Minibinder design against a bacterial SDR family oxidoreductase

A lone tryptophan sits on a helix of our target, a bacterial SDR family oxidoreductase, beside a strand that the 66-residue starting binder pairs with. All structures and outcomes here are computed, with no measurement of affinity behind them.

Target: MPKTPQAPAPPSYAAAKAALVSFTRSWALERAAGGITVNAVSPGPTETALFRANNPVGSESEARYLFGVPMGRFGRPEEVAGAIEFLLSDDAGFITGQTLHVDGGASIGKSSL

Starting binder: EKSVIKPVKEIPISENIRIIILERKYIDKDGNERVHIPVVIIASPSEEENEELMEEIIEEVLKRNQ

Folding the sequences together gives this model.
Amino acid sequence: MPKTPQAPAPPSYAAAKAALVSFTRSWALERAAGGITVNAVSPGPTETALFRANNPVGSESEARYLFGVPMGRFGRPEEVAGAIEFLLSDDAGFITGQTLHVDGGASIGKSSL
Amino acid sequence: EKSVIKPVKEIPISENIRIIILERKYIDKDGNERVHIPVVIIASPSEEENEELMEEIIEEVLKRNQ
Repeated sequence: MPKTPQAPAPPSYAAAKAALVSFTRSWALERAAGGITVNAVSPGPTETALFRANNPVGSESEARYLFGVPMGRFGRPEEVAGAIEFLLSDDAGFITGQTLHVDGGASIGKSSL
Repeated sequence: EKSVIKPVKEIPISENIRIIILERKYIDKDGNERVHIPVVIIASPSEEENEELMEEIIEEVLKRNQ
């Protein structure tokens, strides 16, 4: 039996994300000799007008989302765009095959004790 | 010299997961062609929320590079 604890979370998100991370790495390898970078950006819970309307301040759904975000807030679309802009810039020229989670720690905050 | 950022492809992976592939090409200071390809992973239970987030992210990226 595997040592990994059994998770009740829907595995389709996790499996699809892992596949996209692997595809990003493969694409980066194929393109590297040509001086081309390939990187993934993965936003966490991000506040848009519709997202906030569906998750009002003080609501149970807001609390459920924020429980999973170590920084204790939703991200802003501008913060995701800033990460993309950096990866598009000259300064990111030696960064390839990476996945940048713009998520306030959501991807790392619950898996370690 | 002059760079163009464009959405190259939007790929629905599953009901609530899609990716958007962007591309920027330019000539650097040394005369070398550079290409950067960010792959943006949009995932949530609501397709409407995914679409709004995608639009806002892309709009902000394009605004910064006009």

Each round mutates the best design so far and is judged against it. Residues are the binder's unless marked as the target's.

1. Problem: How does R24->A + V35->T + I37->L + E52->L fare? Solution: Computed binding goes down sharply. Positions 35 and 37, on the pairing strand, lose backbone hydrogen bonds to target T37 and N39, respectively. A24 and L52 cannot make their predecessors' side-chain hydrogen bonds to target L88, T48 and L50.

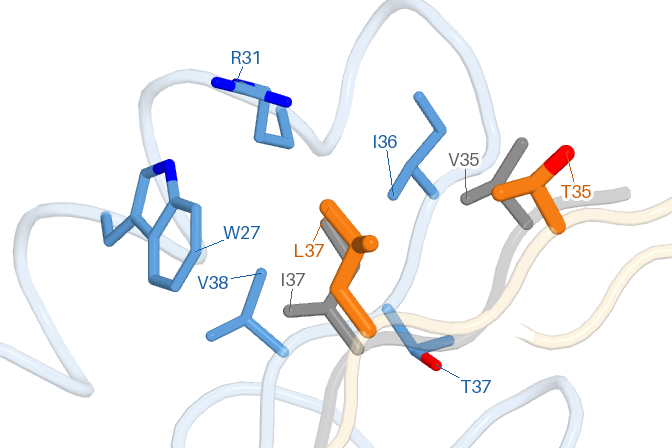
I37->L and V35->T near target W27, I36 and T37, with old side chains gray, new ones orange and target residues blue. The close-ups each come from a single predicted structure, whose polar contacts are dashed; the text goes by what most predictions agree on, which may be fewer bonds.

2. Problem: What follows from I37->K + I42->E + L53->V? Solution: Predicted binding is much weaker. I37 lies against target I36 and V38 and pairs with the target's backbone, whereas lysine only grazes that strand. Helix residue V53 keeps leucine's partners, so lost pairing is the likelier cause.

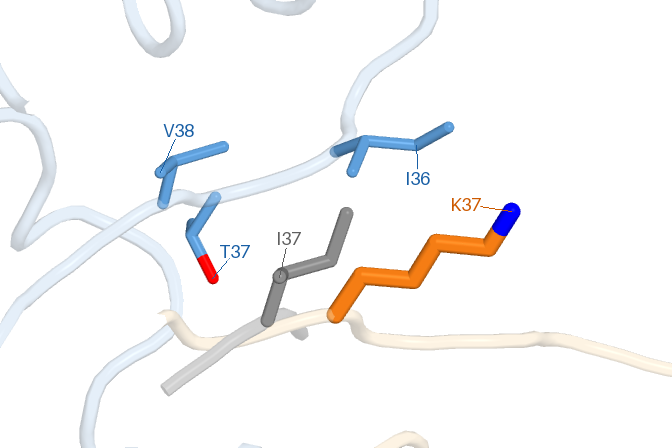
I37->K beside target I36, T37 and V38.

3. Problem: What about V35->T + V39->Q, both on the pairing strand? Solution: The pair is expected to reduce affinity greatly. The binder shifts: T35 loses contact, and position 39 abandons target W27, N39 and V41 for target L88 and S89.

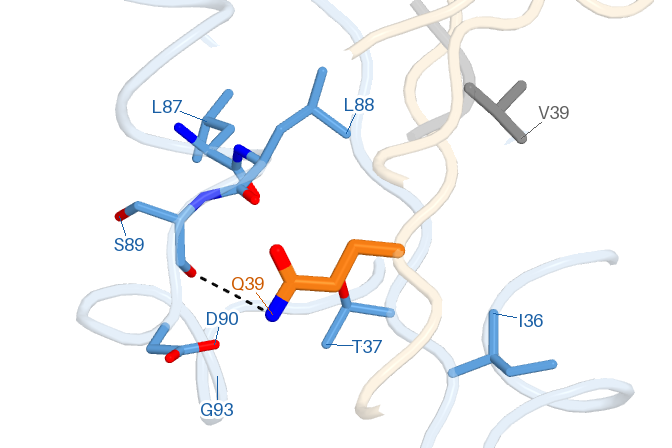
V39->Q near target L88 and S89, with the old binder overlaid on the new pose.

4. Problem: How does I17->L + A43->L + S44->N compare? Solution: It is inferior by the score. Strand residue 17 moves from target Y13 to L20, and loop residue 44 loses its backbone hydrogen bond to target Y13. L43 still touches that tyrosine, but the hold on it probably loosens.

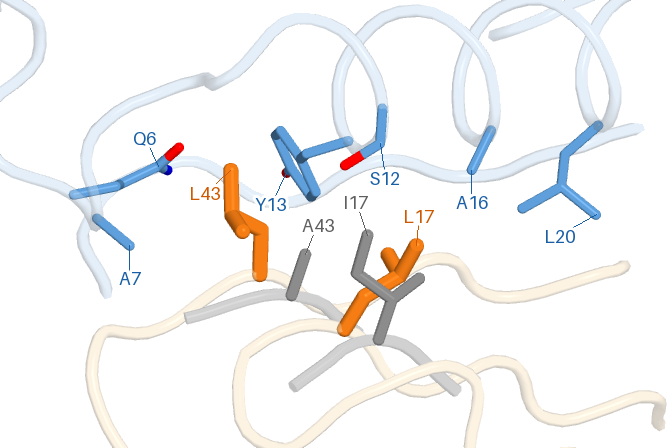
I17->L and A43->L near target Y13, A16 and L20.

5. Problem: What happens with V35->T + A43->E, at opposite ends of the pairing strand? Solution: This is predicted to improve binding, and both mutations are kept. Threonine, branched like valine, preserves the contacts with target I36 and T37. Position 43 trades target Y13 for a salt bridge with target K17, a plausible but unisolated source of the gain.

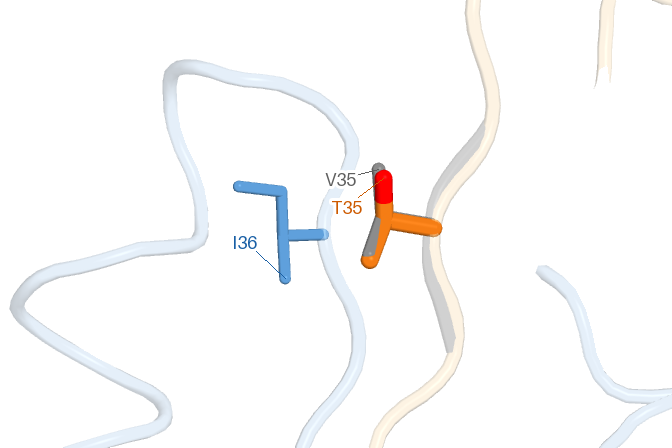
V35->T beside target I36.

6. Problem: Where does P38->I + E43->L + E49->F + L53->Y lead? Solution: Computed binding goes down steeply. I38 touches more of the target, but leucine cannot form the salt bridge with target K17. On the helix, F49 loses glutamate's hydrogen bond to target N54, and Y53 leaves target T46.

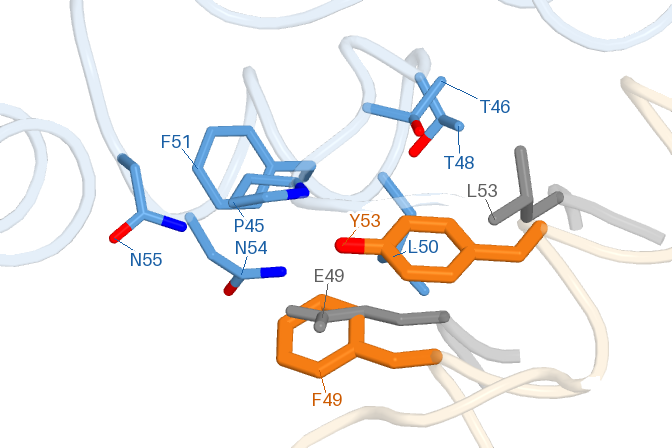
L53->Y and E49->F near target T46, T48, L50 and N54.

7. Problem: What does I13->F + R24->W + E48->S + E49->D do? Solution: The design is far inferior by the score. The shorter D49 no longer reaches target F51 or N54. F13 and W24 settle against target F23 and D90, but the binder moves, perhaps to fit these rings, and I21 leaves target W27.

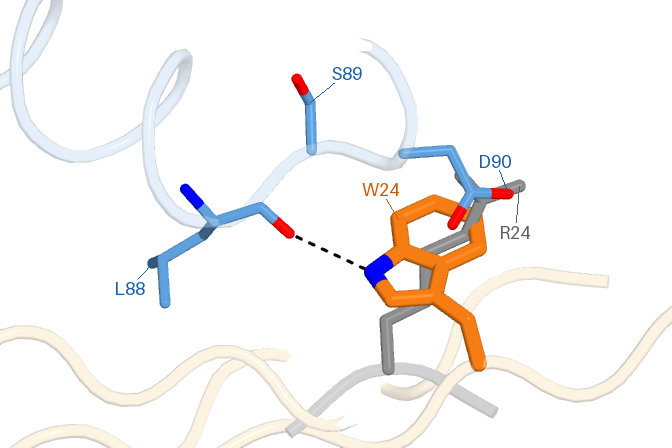
R24->W near target L88, S89 and D90, with the old binder overlaid on the new pose.

8. Problem: And E43->A + V61->P? Solution: Predicted binding is far weaker. The salt bridge to target K17 goes, as does valine's packing against target A81 and I84. Proline lacks a backbone NH and may also distort the binder's helix.

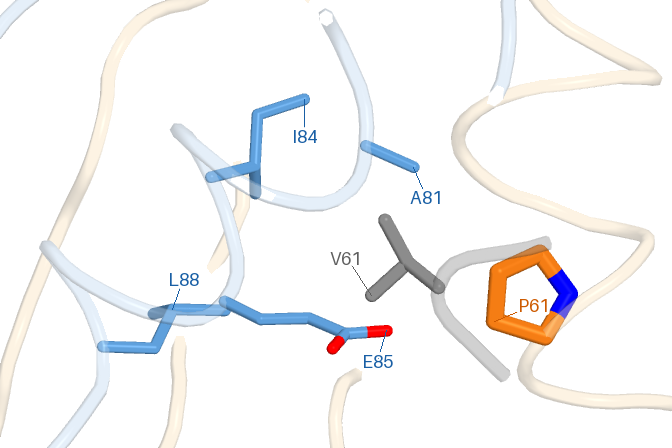
V61->P near target A81, I84 and E85.

9. Problem: How does I19->S + R34->H + L53->Y + E56->H perform? Solution: It is expected to reduce affinity substantially. Small, polar S19 gives up target L20, while helix residues 53 and 56 both leave target T48. Next to H34, T35 loses its backbone pairing with target T37.

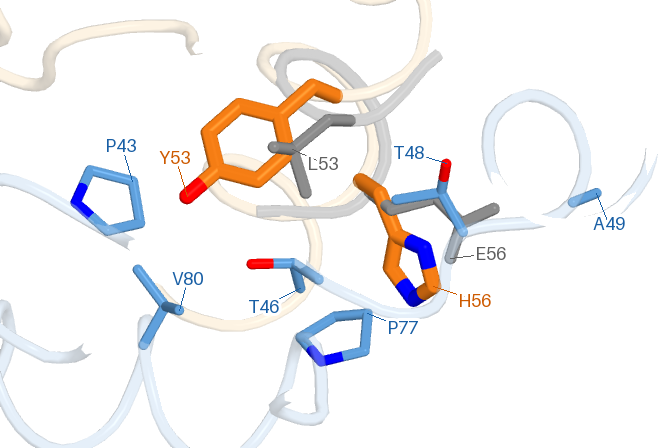
L53->Y and E56->H near target T46, T48 and P77.

10. Problem: What comes of I21->L + E48->R + E52->T + L53->R? Solution: The set is predicted to impair binding severely. Strand residue 21 loses target W27, and the short T52 drops glutamate's hydrogen bonds to target T48 and L50. R53 bonds to the backbone of target G44, apparently too little compensation.

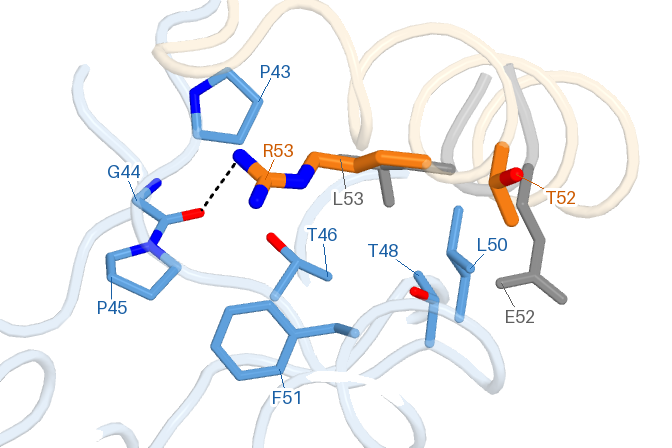
L53->R and E52->T near target G44, T48 and L50.

11. Problem: What about E52->M + E56->K, a helical turn apart? Solution: Computed binding is about level, and the pair is not kept. Methionine packs against target T48 and L50 without glutamate's hydrogen bonds, while lysine retains target P77 but leaves T48. Those bonds therefore look dispensable.

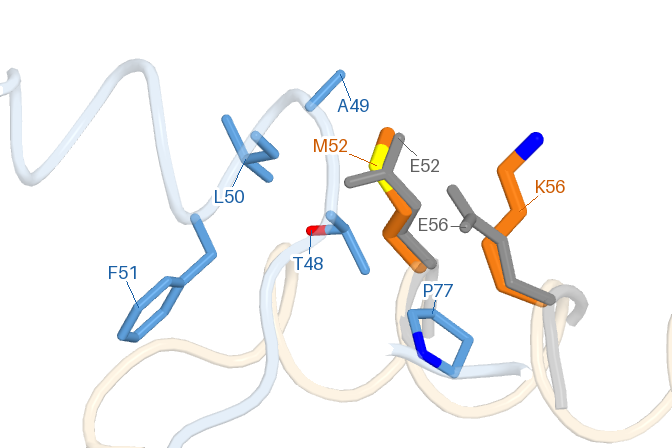
E52->M and E56->K near target T48, L50 and P77.

12. Problem: How does K2->E + H36->N + P38->A + V39->Q turn out? Solution: It is expected to enhance affinity, and all four are carried forward. N36 adds hydrogen bonds to the backbone of target L87 and L88. Q39, unlike in round 3, stays paired and against target W27, and its amide bonds to target T24. Replacing proline may relax the strand, though the credit cannot be divided. E2 makes no lasting contact, and E43 loses its salt bridge.

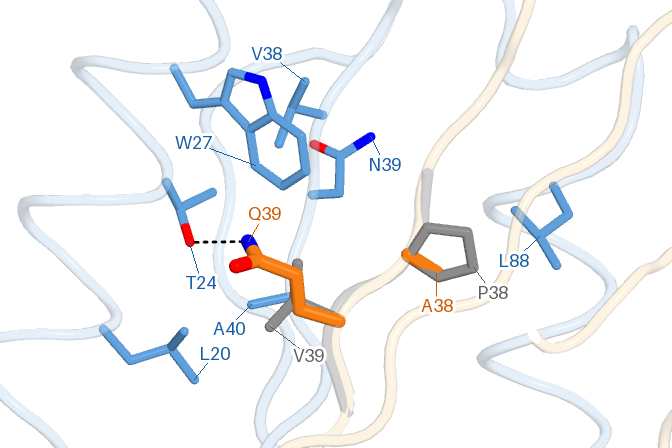
V39->Q and P38->A near target T24, W27 and L88.

13. Problem: What results from I17->S + I37->P + I41->P + V61->A? Solution: The design is vastly inferior by the score, and its placement on the target is unreliable. I37 and I41 pair with the target's backbone, which proline, lacking an NH, probably disrupts. Positions 17 and 61 also shed hydrophobic bulk that meets target Y13, A81 and I84.

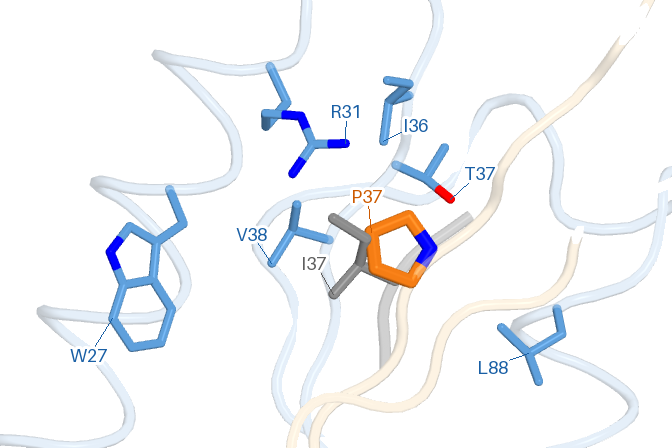
I37->P near target W27, I36, T37 and V38.

14. Problem: How does I19->V + Q39->R + E43->L do? Solution: Predicted binding is weaker. R39 preserves the pairing and the bond to target T24, V19 meets target L20, and L43 moves from target Y13 to K17. These contacts hardly explain the decline, although I17 and I41 lose some packing.

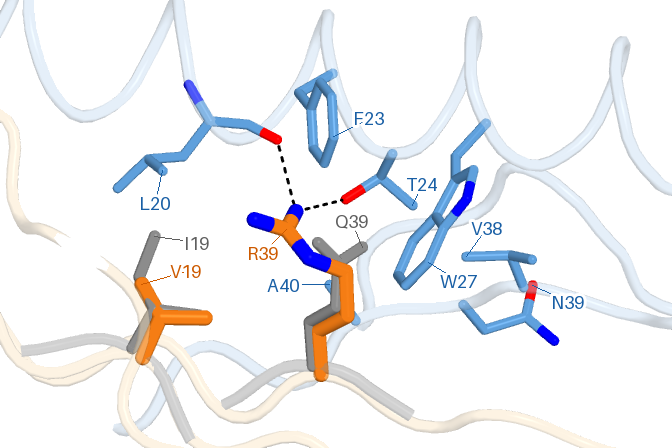
Q39->R and I19->V near target L20, T24 and W27.

15. Problem: What follows from S3->G + L22->F + M54->R? Solution: Computed binding goes up, and all three stay. On the second strand, phenylalanine rests against target I84, which leucine only brushes, and nearby R24 gains a salt bridge with target D90. The larger ring may fill a hydrophobic gap, but G3 and R54, without steady contacts, could act indirectly.

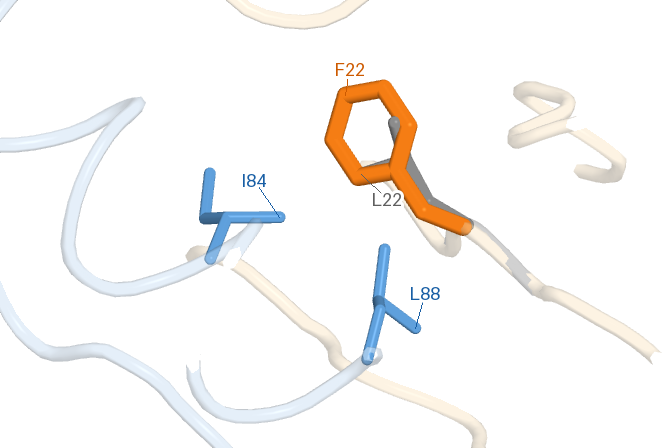
L22->F beside target I84 and L88.

16. Problem: What does I37->K + Q39->V + P45->V bring? Solution: It is predicted to impair binding. Backbone pairing survives, but K37 leaves target W27, V39 loses target L20, F23 and T24, and loop residue 45 leaves target F51. Side-chain fit seems to matter beyond pairing alone.

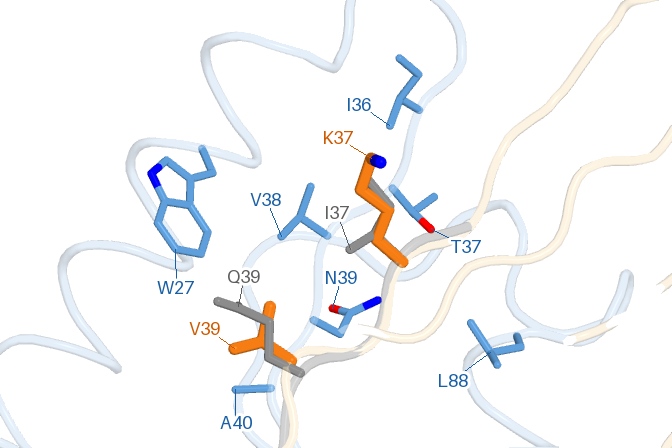
Q39->V and I37->K near target W27, I36 and V38.

The best design overall comes from round 15 and includes the mutations of rounds 5 and 12. Its predicted binding is far stronger than the starting binder's.

Final binder: EEGVIKPVKEIPISENIRIIIFERKYIDKDGNERTNIAQVIIESPSEEENEELREEIIEEVLKRNQ

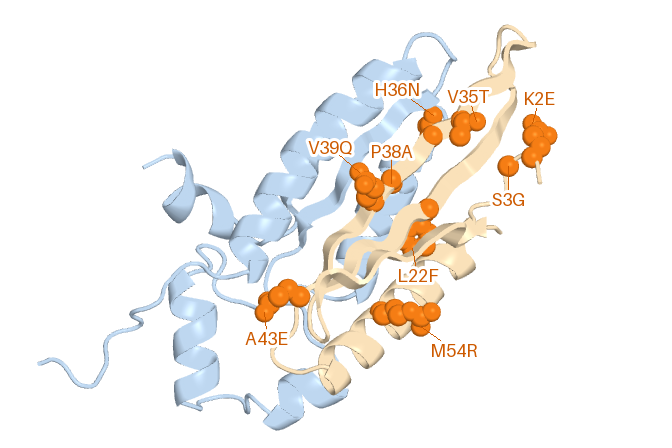
The final complex, with the target pale blue, the binder pale orange and side chains that differ from the start as orange spheres.

What does this target want? Since mutations come in groups, single preferences remain inferences. The predictions favor a strand, positions 35 to 41, paired with the target's backbone from G35 to V41. They favor isoleucines at 21 and 37 against target W27, isoleucine at 41 against target L20, and amides at 36 and 39 to bond with the backbone around target L88 and with target T24. Hydrophobic F22, V40 and V61 cover target I84, while R24 and R64 complement target D90 and E85. On the helix, the predictions favor the long acidic E49 for target N54 and leucine at 53 for target T46 and T48, with more freedom at 52 and 56. They disfavor proline at 37, 41 or 61, lysine at 37, bulky replacements at 53, and changes that pull the paired strands apart.